# Refining a minibinder against an Inquilinus carrier protein

An exposed isoleucine, beside a serine at the start of a helix, marks the binding site on the target, a carrier domain-containing protein from Inquilinus. All structures and binding effects described here are computed rather than measured, and they may be mistaken.

Target sequence: MANGAKPTQEQIQAAARDLLAPLLDMEAKDIDLSRNLPDCGLNSILAVQLASGLREKLGIEVPSELVLRSRTVGELSRALAAQA

Starting 94-residue minibinder: SSEDKEELIRDLAELLVKDVEDVDDEDIERFVERNKDKASEEDLKKLAKALLGELRKKKRGEISEEELDRILRRQFGDAYDEIIRAAREIRRRQ

Structure prediction before any mutation:
Amino acid sequence: MANGAKPTQEQIQAAARDLLAPLLDMEAKDIDLSRNLPDCGLNSILAVQLASGLREKLGIEVPSELVLRSRTVGELSRALAAQA
Amino acid sequence: SSEDKEELIRDLAELLVKDVEDVDDEDIERFVERNKDKASEEDLKKLAKALLGELRKKKRGEISEEELDRILRRQFGDAYDEIIRAAREIRRRQ
Repeated sequence: MANGAKPTQEQIQAAARDLLAPLLDMEAKDIDLSRNLPDCGLNSILAVQLASGLREKLGIEVPSELVLRSRTVGELSRALAAQA
Repeated sequence: SSEDKEELIRDLAELLVKDVEDVDDEDIERFVERNKDKASEEDLKKLAKALLGELRKKKRGEISEEELDRILRRQFGDAYDEIIRAAREIRRRQ
């Protein structure tokens, strides 16, 4: 199923915001694409949890290092969508 | 979840109760096994090794305490303080 179609940037953005909301104790609507995630409390521990959730939800490879170095949802979604 | 983060912090702190030079692969694998429902095994190993690696460098005199704090706060944020506090509490109860 996930093998036949890559998620769009918009699908990644929606999944990331939904997963980040409980991890950061925020509402998804407050996590816009440019919100600085480290300033909201994103760290290596939460990054491995987010990567796990994204892999499960989207069926794609998600390196936890990419999650941590992507400072915003916009940056994360662009990077993941660009993966071949 | 918030509960999963707190469990990870507590179990990382448990690794620091003994001398970091004495923490072996079996200790790390036990940490991984306890938390494999929260993240991939690969990522859990990376968390433990990142924490232990910098603490070992500091103990060996390869980096200063100031450099240690800068590196670990960049990686773990406020959770670094929580991990250290939890490890001190576990030792105090022994």

In the starting model, binder Leu8, Leu12, Leu47 and Phe76 surround that isoleucine, target Ile45. Nearby, binder Asp43 and Lys46 form salt bridges with target Arg55 and Glu65, respectively. Each variant is made from the best design so far, called the current lead, and compared with it.

1. What happens with D4N in the binder's helix 1 and L47P in helix 3? Prediction: The pair strongly destabilizes the complex and is dropped. Binder Asp4 only grazes target Gln49, but Leu47 rests against target Ser44, Ile45 and Val48. The variant has no reliable bound structure. Proline is the likelier cause, since it removes a large nonpolar side chain and tends to break helices.

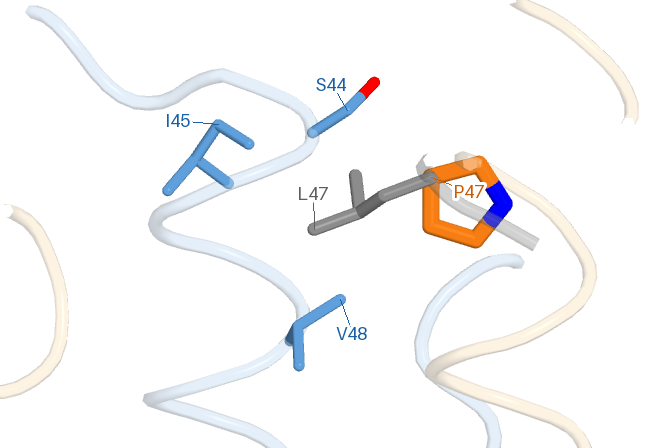
L47P is shown with target Ser44, Ile45 and Val48, with the old side chain gray, the new one orange and target residues blue. The close-ups each come from a single predicted structure, whose polar contacts are dashed; some don't hold up in repeat predictions, and the text doesn't count them.

2. How does the binder respond to S40P in a loop and I71R in helix 5? Prediction: The complex is greatly destabilized, so the starting design stays. Binder Pro40 presses on target Arg55, which serine only brushed, but binder Ala39 loses its contact with target Val48. Position 71 has no lasting target contact in either form. A stiffened loop or disturbed packing within the binder could be responsible.

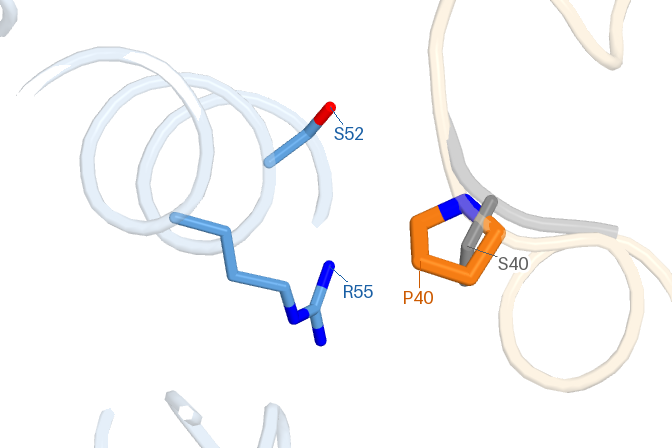
S40P is shown beside target Ser52 and Arg55.

3. What about L12I in helix 1 with L47V in helix 3? Prediction: These substitutions sharply destabilize the complex and are set aside. Both leucines contact target Ile45 in the current lead, whereas the variant cannot be placed with confidence. Isoleucine and valine remain nonpolar but branch closer to the backbone, which suggests that shape matters here as well as hydrophobicity.

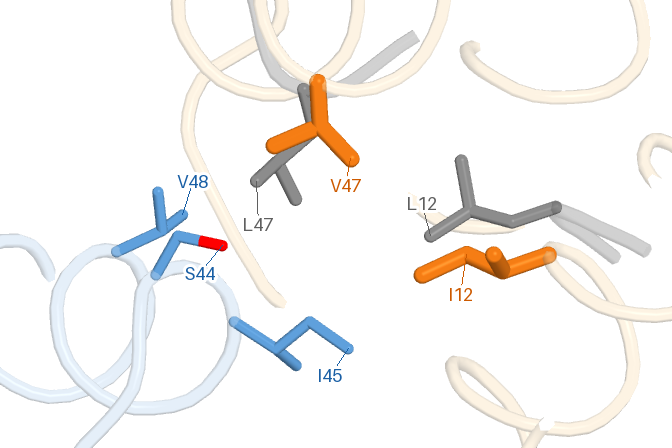
L47V and L12I appear with target Ser44, Ile45 and Val48.

4. What follows from D43A in helix 3 and F76L in helix 5? Prediction: A large destabilization follows, and neither is kept. Binder Asp43 touches target Val48, pairs with Arg55 and hydrogen-bonds to Ser64, while binder Phe76 covers target Ile45. The new contacts are uncertain. Alanine lacks the polar group and leucine the broad aromatic face, so either loss could matter.

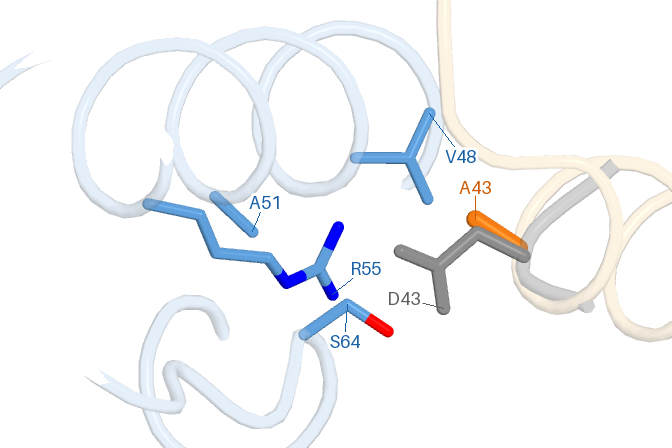
D43A is overlaid on the earlier design's pose near target Val48, Ala51, Arg55 and Ser64.

5. How do tyrosines fare, with L12Y in helix 1 and Q75Y in helix 5? Prediction: They destabilize the complex severely, leaving the current lead unchanged. Binder Leu12 lies against target Ile45, and binder Gln75 hydrogen-bonds through its backbone to target Ser44. No dependable arrangement emerges for the variant, perhaps because the bulky rings crowd a closely fitted region.

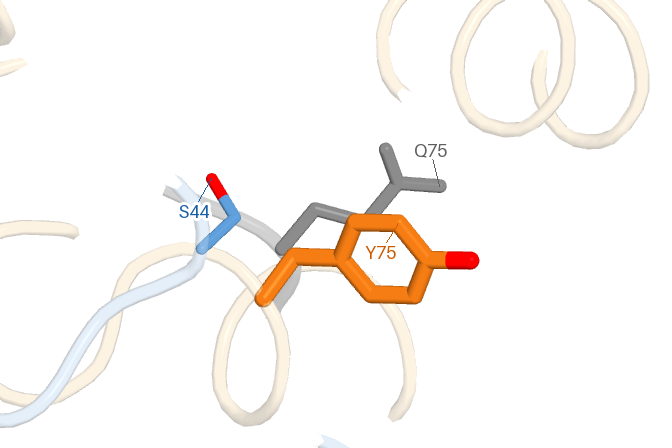
Q75Y is shown next to target Ser44.

6. What does pairing D43N with Q75F do? Prediction: It strongly destabilizes the complex and is discarded. Asparagine removes the charge that pairs with target Arg55, and phenylalanine puts a ring where the binder backbone meets target Ser44. Without a trustworthy model of the bound variant, this pair alone cannot show which change is responsible.

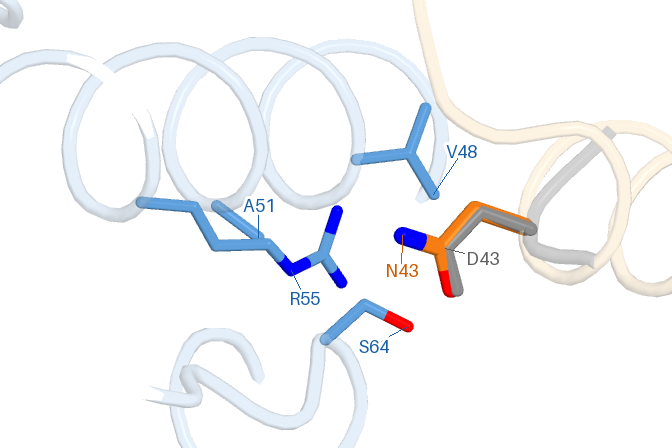
D43N is superimposed on the earlier design's pose with target Val48, Ala51, Arg55 and Ser64.

7. And what if D43N comes with A39G, in the loop before helix 3? Prediction: This pair stabilizes the complex, and the variant becomes the current lead. Binder Asn43 gives up the salt bridge to target Arg55, keeps contact with Val48 and the hydrogen bond to Ser64, and now lies against Pro63 and Ser64. It also hydrogen-bonds to the backbone of target Val62 and Ser64, a role that suits an amide able to both donate and accept. Binder Gly39 only skims target Val48, where alanine sat firmly. Elsewhere, binder Ile9 reaches target Ile45 and binder Phe76 reaches target Ser44, while binder Leu8 leaves target Gln49. The new hydrogen bonds plausibly help, though glycine may contribute, and Q75F now looks the likelier problem in variant 6.

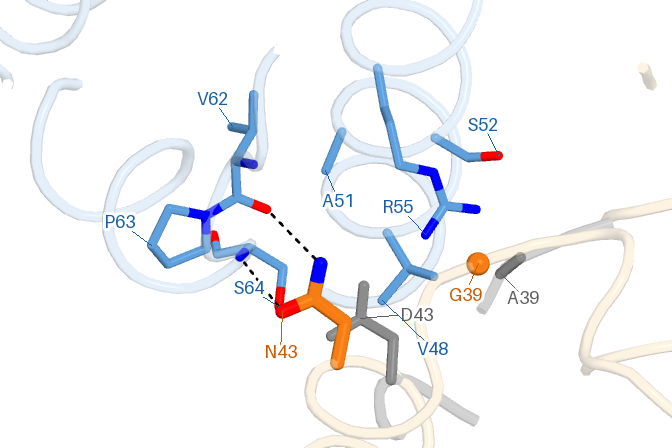
D43N and A39G appear with target Val48, Arg55, Val62, Pro63 and Ser64.

8. What comes of K38H in helix 2 together with Q75M? Prediction: The complex is heavily destabilized, and both are dropped. Binder Lys38 has only glancing contact with target Val48, Gln49 and Ser52, whereas Gln75 holds target Ser44 through its backbone. The variant's placement is unresolved. Methionine has the same backbone atoms, so if it is responsible, glutamine's side chain may help position them.

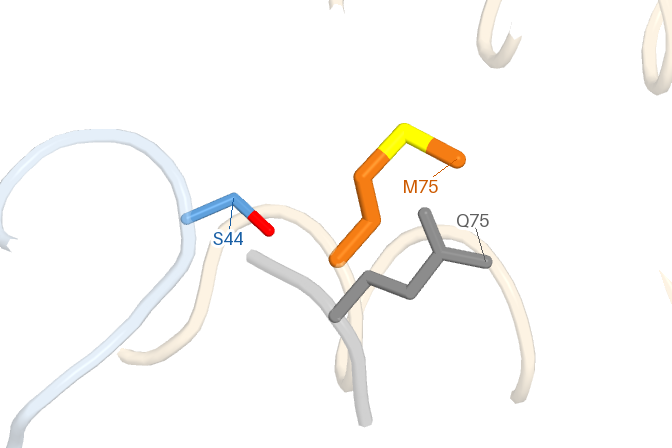
Q75M is laid over the earlier design's pose beside target Ser44.

9. How do K5M in helix 1 and I83A in helix 6 affect the complex? Prediction: They destabilize it greatly and are not retained. Binder Lys5 leans on target Leu46, and binder Ile83 lies at the fringe of target Ile45. The variant yields no convincing bound model. Losing a surface charge or hollowing the binder's core might explain this.

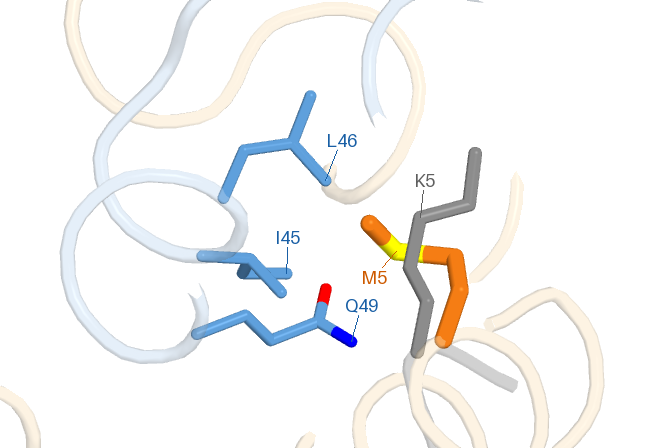
K5M is overlaid on the earlier design's pose with target Ile45, Leu46 and Gln49.

10. What about K5R with A79S in helix 6? Prediction: Together they stabilize the complex, and both join the current lead. Binder Arg5 keeps the positive charge but trades lysine's packing against target Leu46 for light contact with Ile45, Leu46 and Gln49. Binder Ser79, like the alanine before it, just brushes target Asn43 and Ile45. These contacts do not explain the gain.

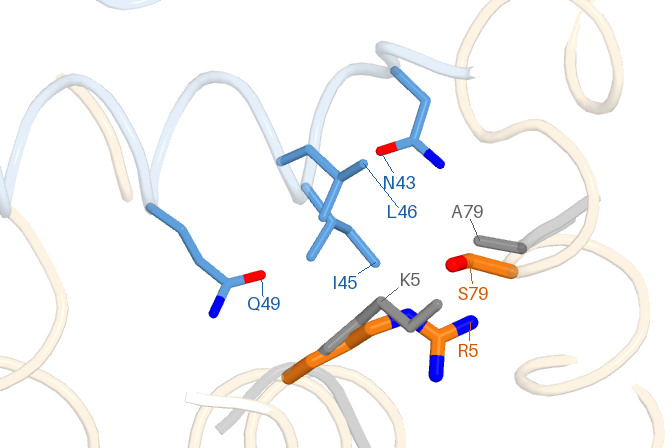
K5R and A79S are shown with target Asn43, Ile45, Leu46 and Gln49.

11. What is the effect of K45R in helix 3 and K58Y in helix 4? Prediction: The effect is a large destabilization, so the current lead stands. Neither binder lysine touches the target consistently, yet the variant cannot be positioned reliably. The contacts offer no explanation, though an effect on the binder's fold is possible.

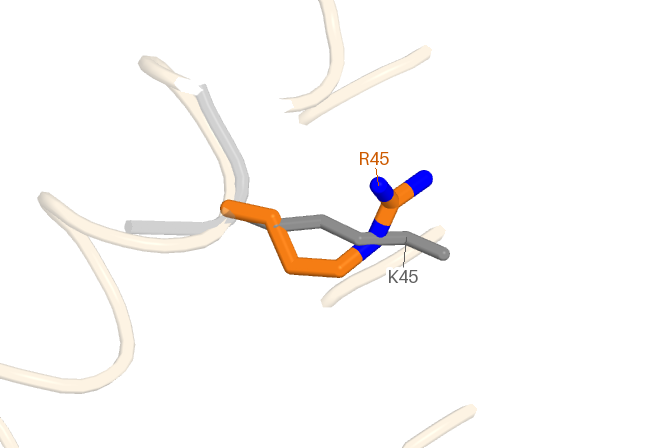
K45R is shown on the earlier design's pose, with no target residue near enough to draw.

12. How does the combination of N43D, K46L and F76Y fare? Prediction: It sharply destabilizes the complex and is set aside. Binder Asp43 regains the salt bridge to target Arg55 but loses Pro63 and the backbone bond to Val62. Binder Leu46 makes no lasting contact where lysine paired with target Glu65. Binder Tyr76 preserves phenylalanine's contacts, while binder Ile9 loses target Ile45. Read alongside variant 7, this suggests that the amide at binder position 43 is worth more than the charge, although its effect is not isolated.

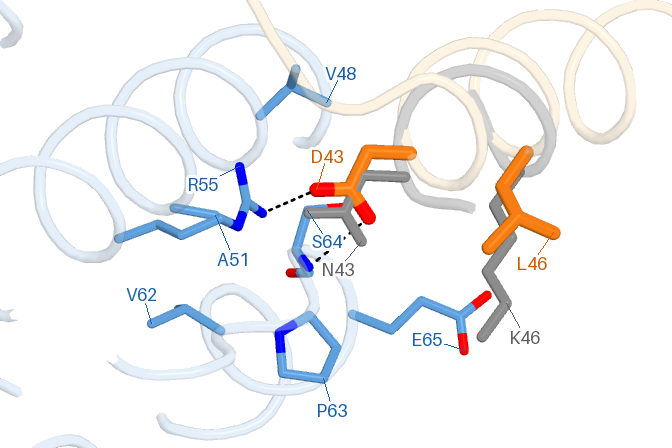
N43D and K46L appear with target Arg55, Val62, Pro63, Ser64 and Glu65.

13. What happens when K46L accompanies A50L in helix 3 and L72K in helix 5? Prediction: The complex is stabilized, and all three enter the current lead. Binder Leu46 loses the salt bridge but this time stays against target Glu65. Binder Leu50 lightly touches target Ser44 and Leu68, where alanine had no consistent contact, and position 72 remains off the interface. Binder Ser79 gains a hydrogen bond to target Asn43, while binder Ile9 leaves target Ile45. The salt bridge thus seems dispensable, and the added nonpolar surface or the new hydrogen bond may supply the gain.

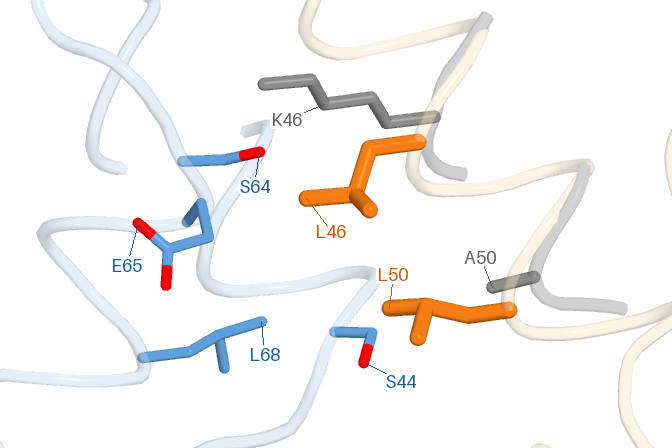
K46L and A50L are shown with target Ser44, Ser64, Glu65 and Leu68.

14. What do L44N and L46I, both in helix 3, bring? Prediction: They bring severe destabilization and are discarded. Binder Leu44 scarcely reaches target Val48, and binder Leu46 sits against target Glu65. Their replacements' contacts cannot be established. Both new residues favor helices less than leucine does, so they may weaken this central helix.

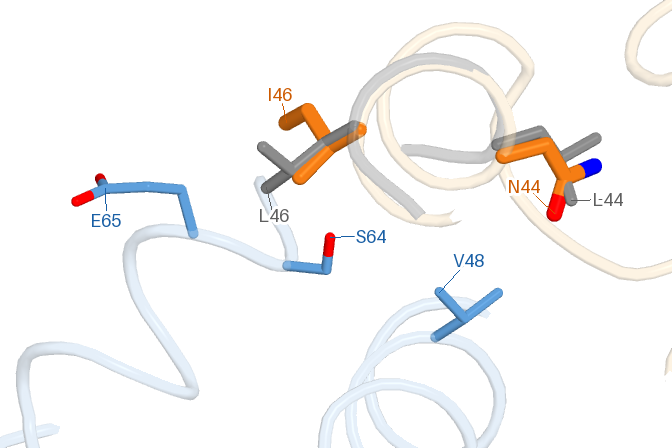
L46I and L44N are superimposed on the earlier design's pose near target Val48, Ser64 and Glu65.

15. How does the complex respond to Q75S and F76I, neighbors in helix 5? Prediction: It is strongly destabilized, and the current lead remains. The original residues use their backbones to hydrogen-bond with target Ser44 and Asn43, and binder Phe76 also covers target Ser44 and Ile45. The variant finds no well-defined position, possibly because smaller side chains loosen the packing and shift that backbone.

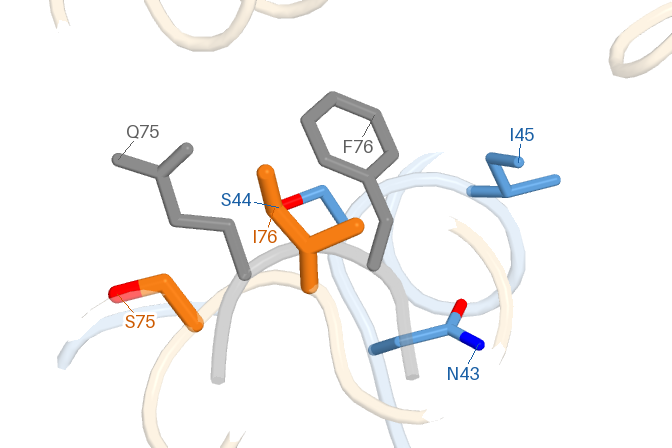
F76I and Q75S appear beside target Asn43, Ser44 and Ile45.

16. What results from N43G with G77Q, in the loop after helix 5? Prediction: The pair greatly destabilizes the complex and is not kept. Binder Gln77 lies against target Gly41 and Asn43 and bonds to the backbone of Pro38 and Leu42, where glycine only grazed target Asn43. Binder Glu42 gains a bond to the target's Ser64 backbone, and binder Leu46 reaches target Leu68. However, binder Gly43 loses asparagine's hydrogen bonds and merely skims target Val48 and Ser64. That loss, or altered backbone flexibility at either position, may outweigh the added contacts.

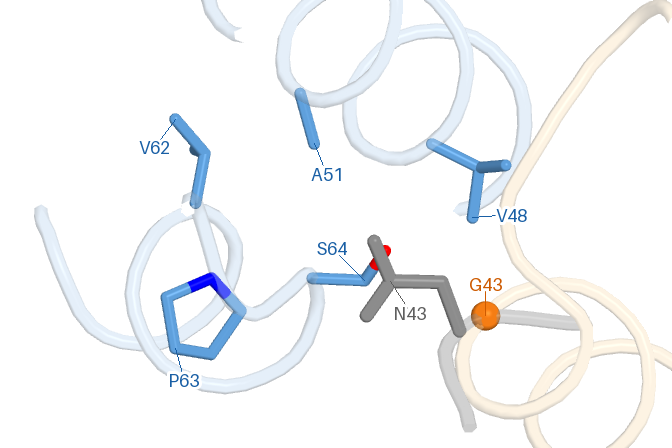
N43G is shown with target Val48, Ala51, Val62, Pro63 and Ser64.

The best design overall is variant 13, which carries K5R, A39G, D43N, K46L, A50L, L72K and A79S. It is predicted to form a far more stable complex than the starting design, and its interface is modelled with confidence.

Final sequence: SSEDREELIRDLAELLVKDVEDVDDEDIERFVERNKDKGSEENLKLLAKLLLGELRKKKRGEISEEELDRIKRRQFGDSYDEIIRAAREIRRRQ

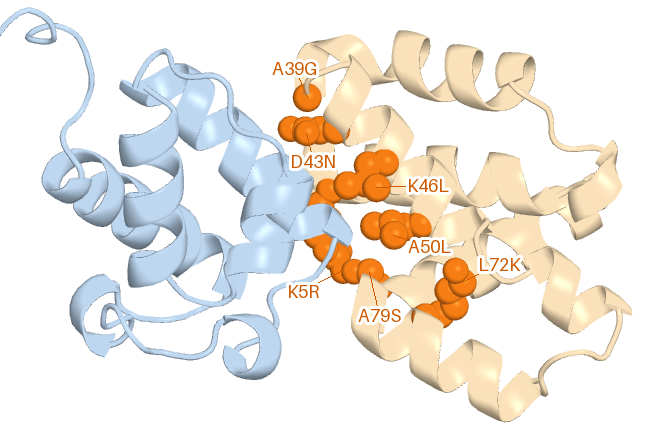
The whole final complex shows the target in pale blue and the binder in pale orange, with side chains that differ from the start as orange spheres.

For this target, the predictions favor a closely fitted nonpolar patch over target Ser44, Ile45 and Val48, built from leucines at binder positions 12 and 47 and phenylalanine at 76. Polar contacts flank it. On one side, the backbones of binder Gln75 and Phe76 bond to target Ser44 and Asn43, joined by the small hydroxyl side chain of binder Ser79. On the other, a neutral amide at binder position 43 engages the backbone of target Val62 and Ser64. Salt bridges to target Arg55 and Glu65 appear optional, and leucine can serve at binder position 46.

Because the substitutions come in groups, the cautions are inferences. The predictions favor keeping glutamine at binder position 75, preserving the shapes at 12, 47 and 76, and avoiding both a trimmed side chain at 43 and proline in helix 3.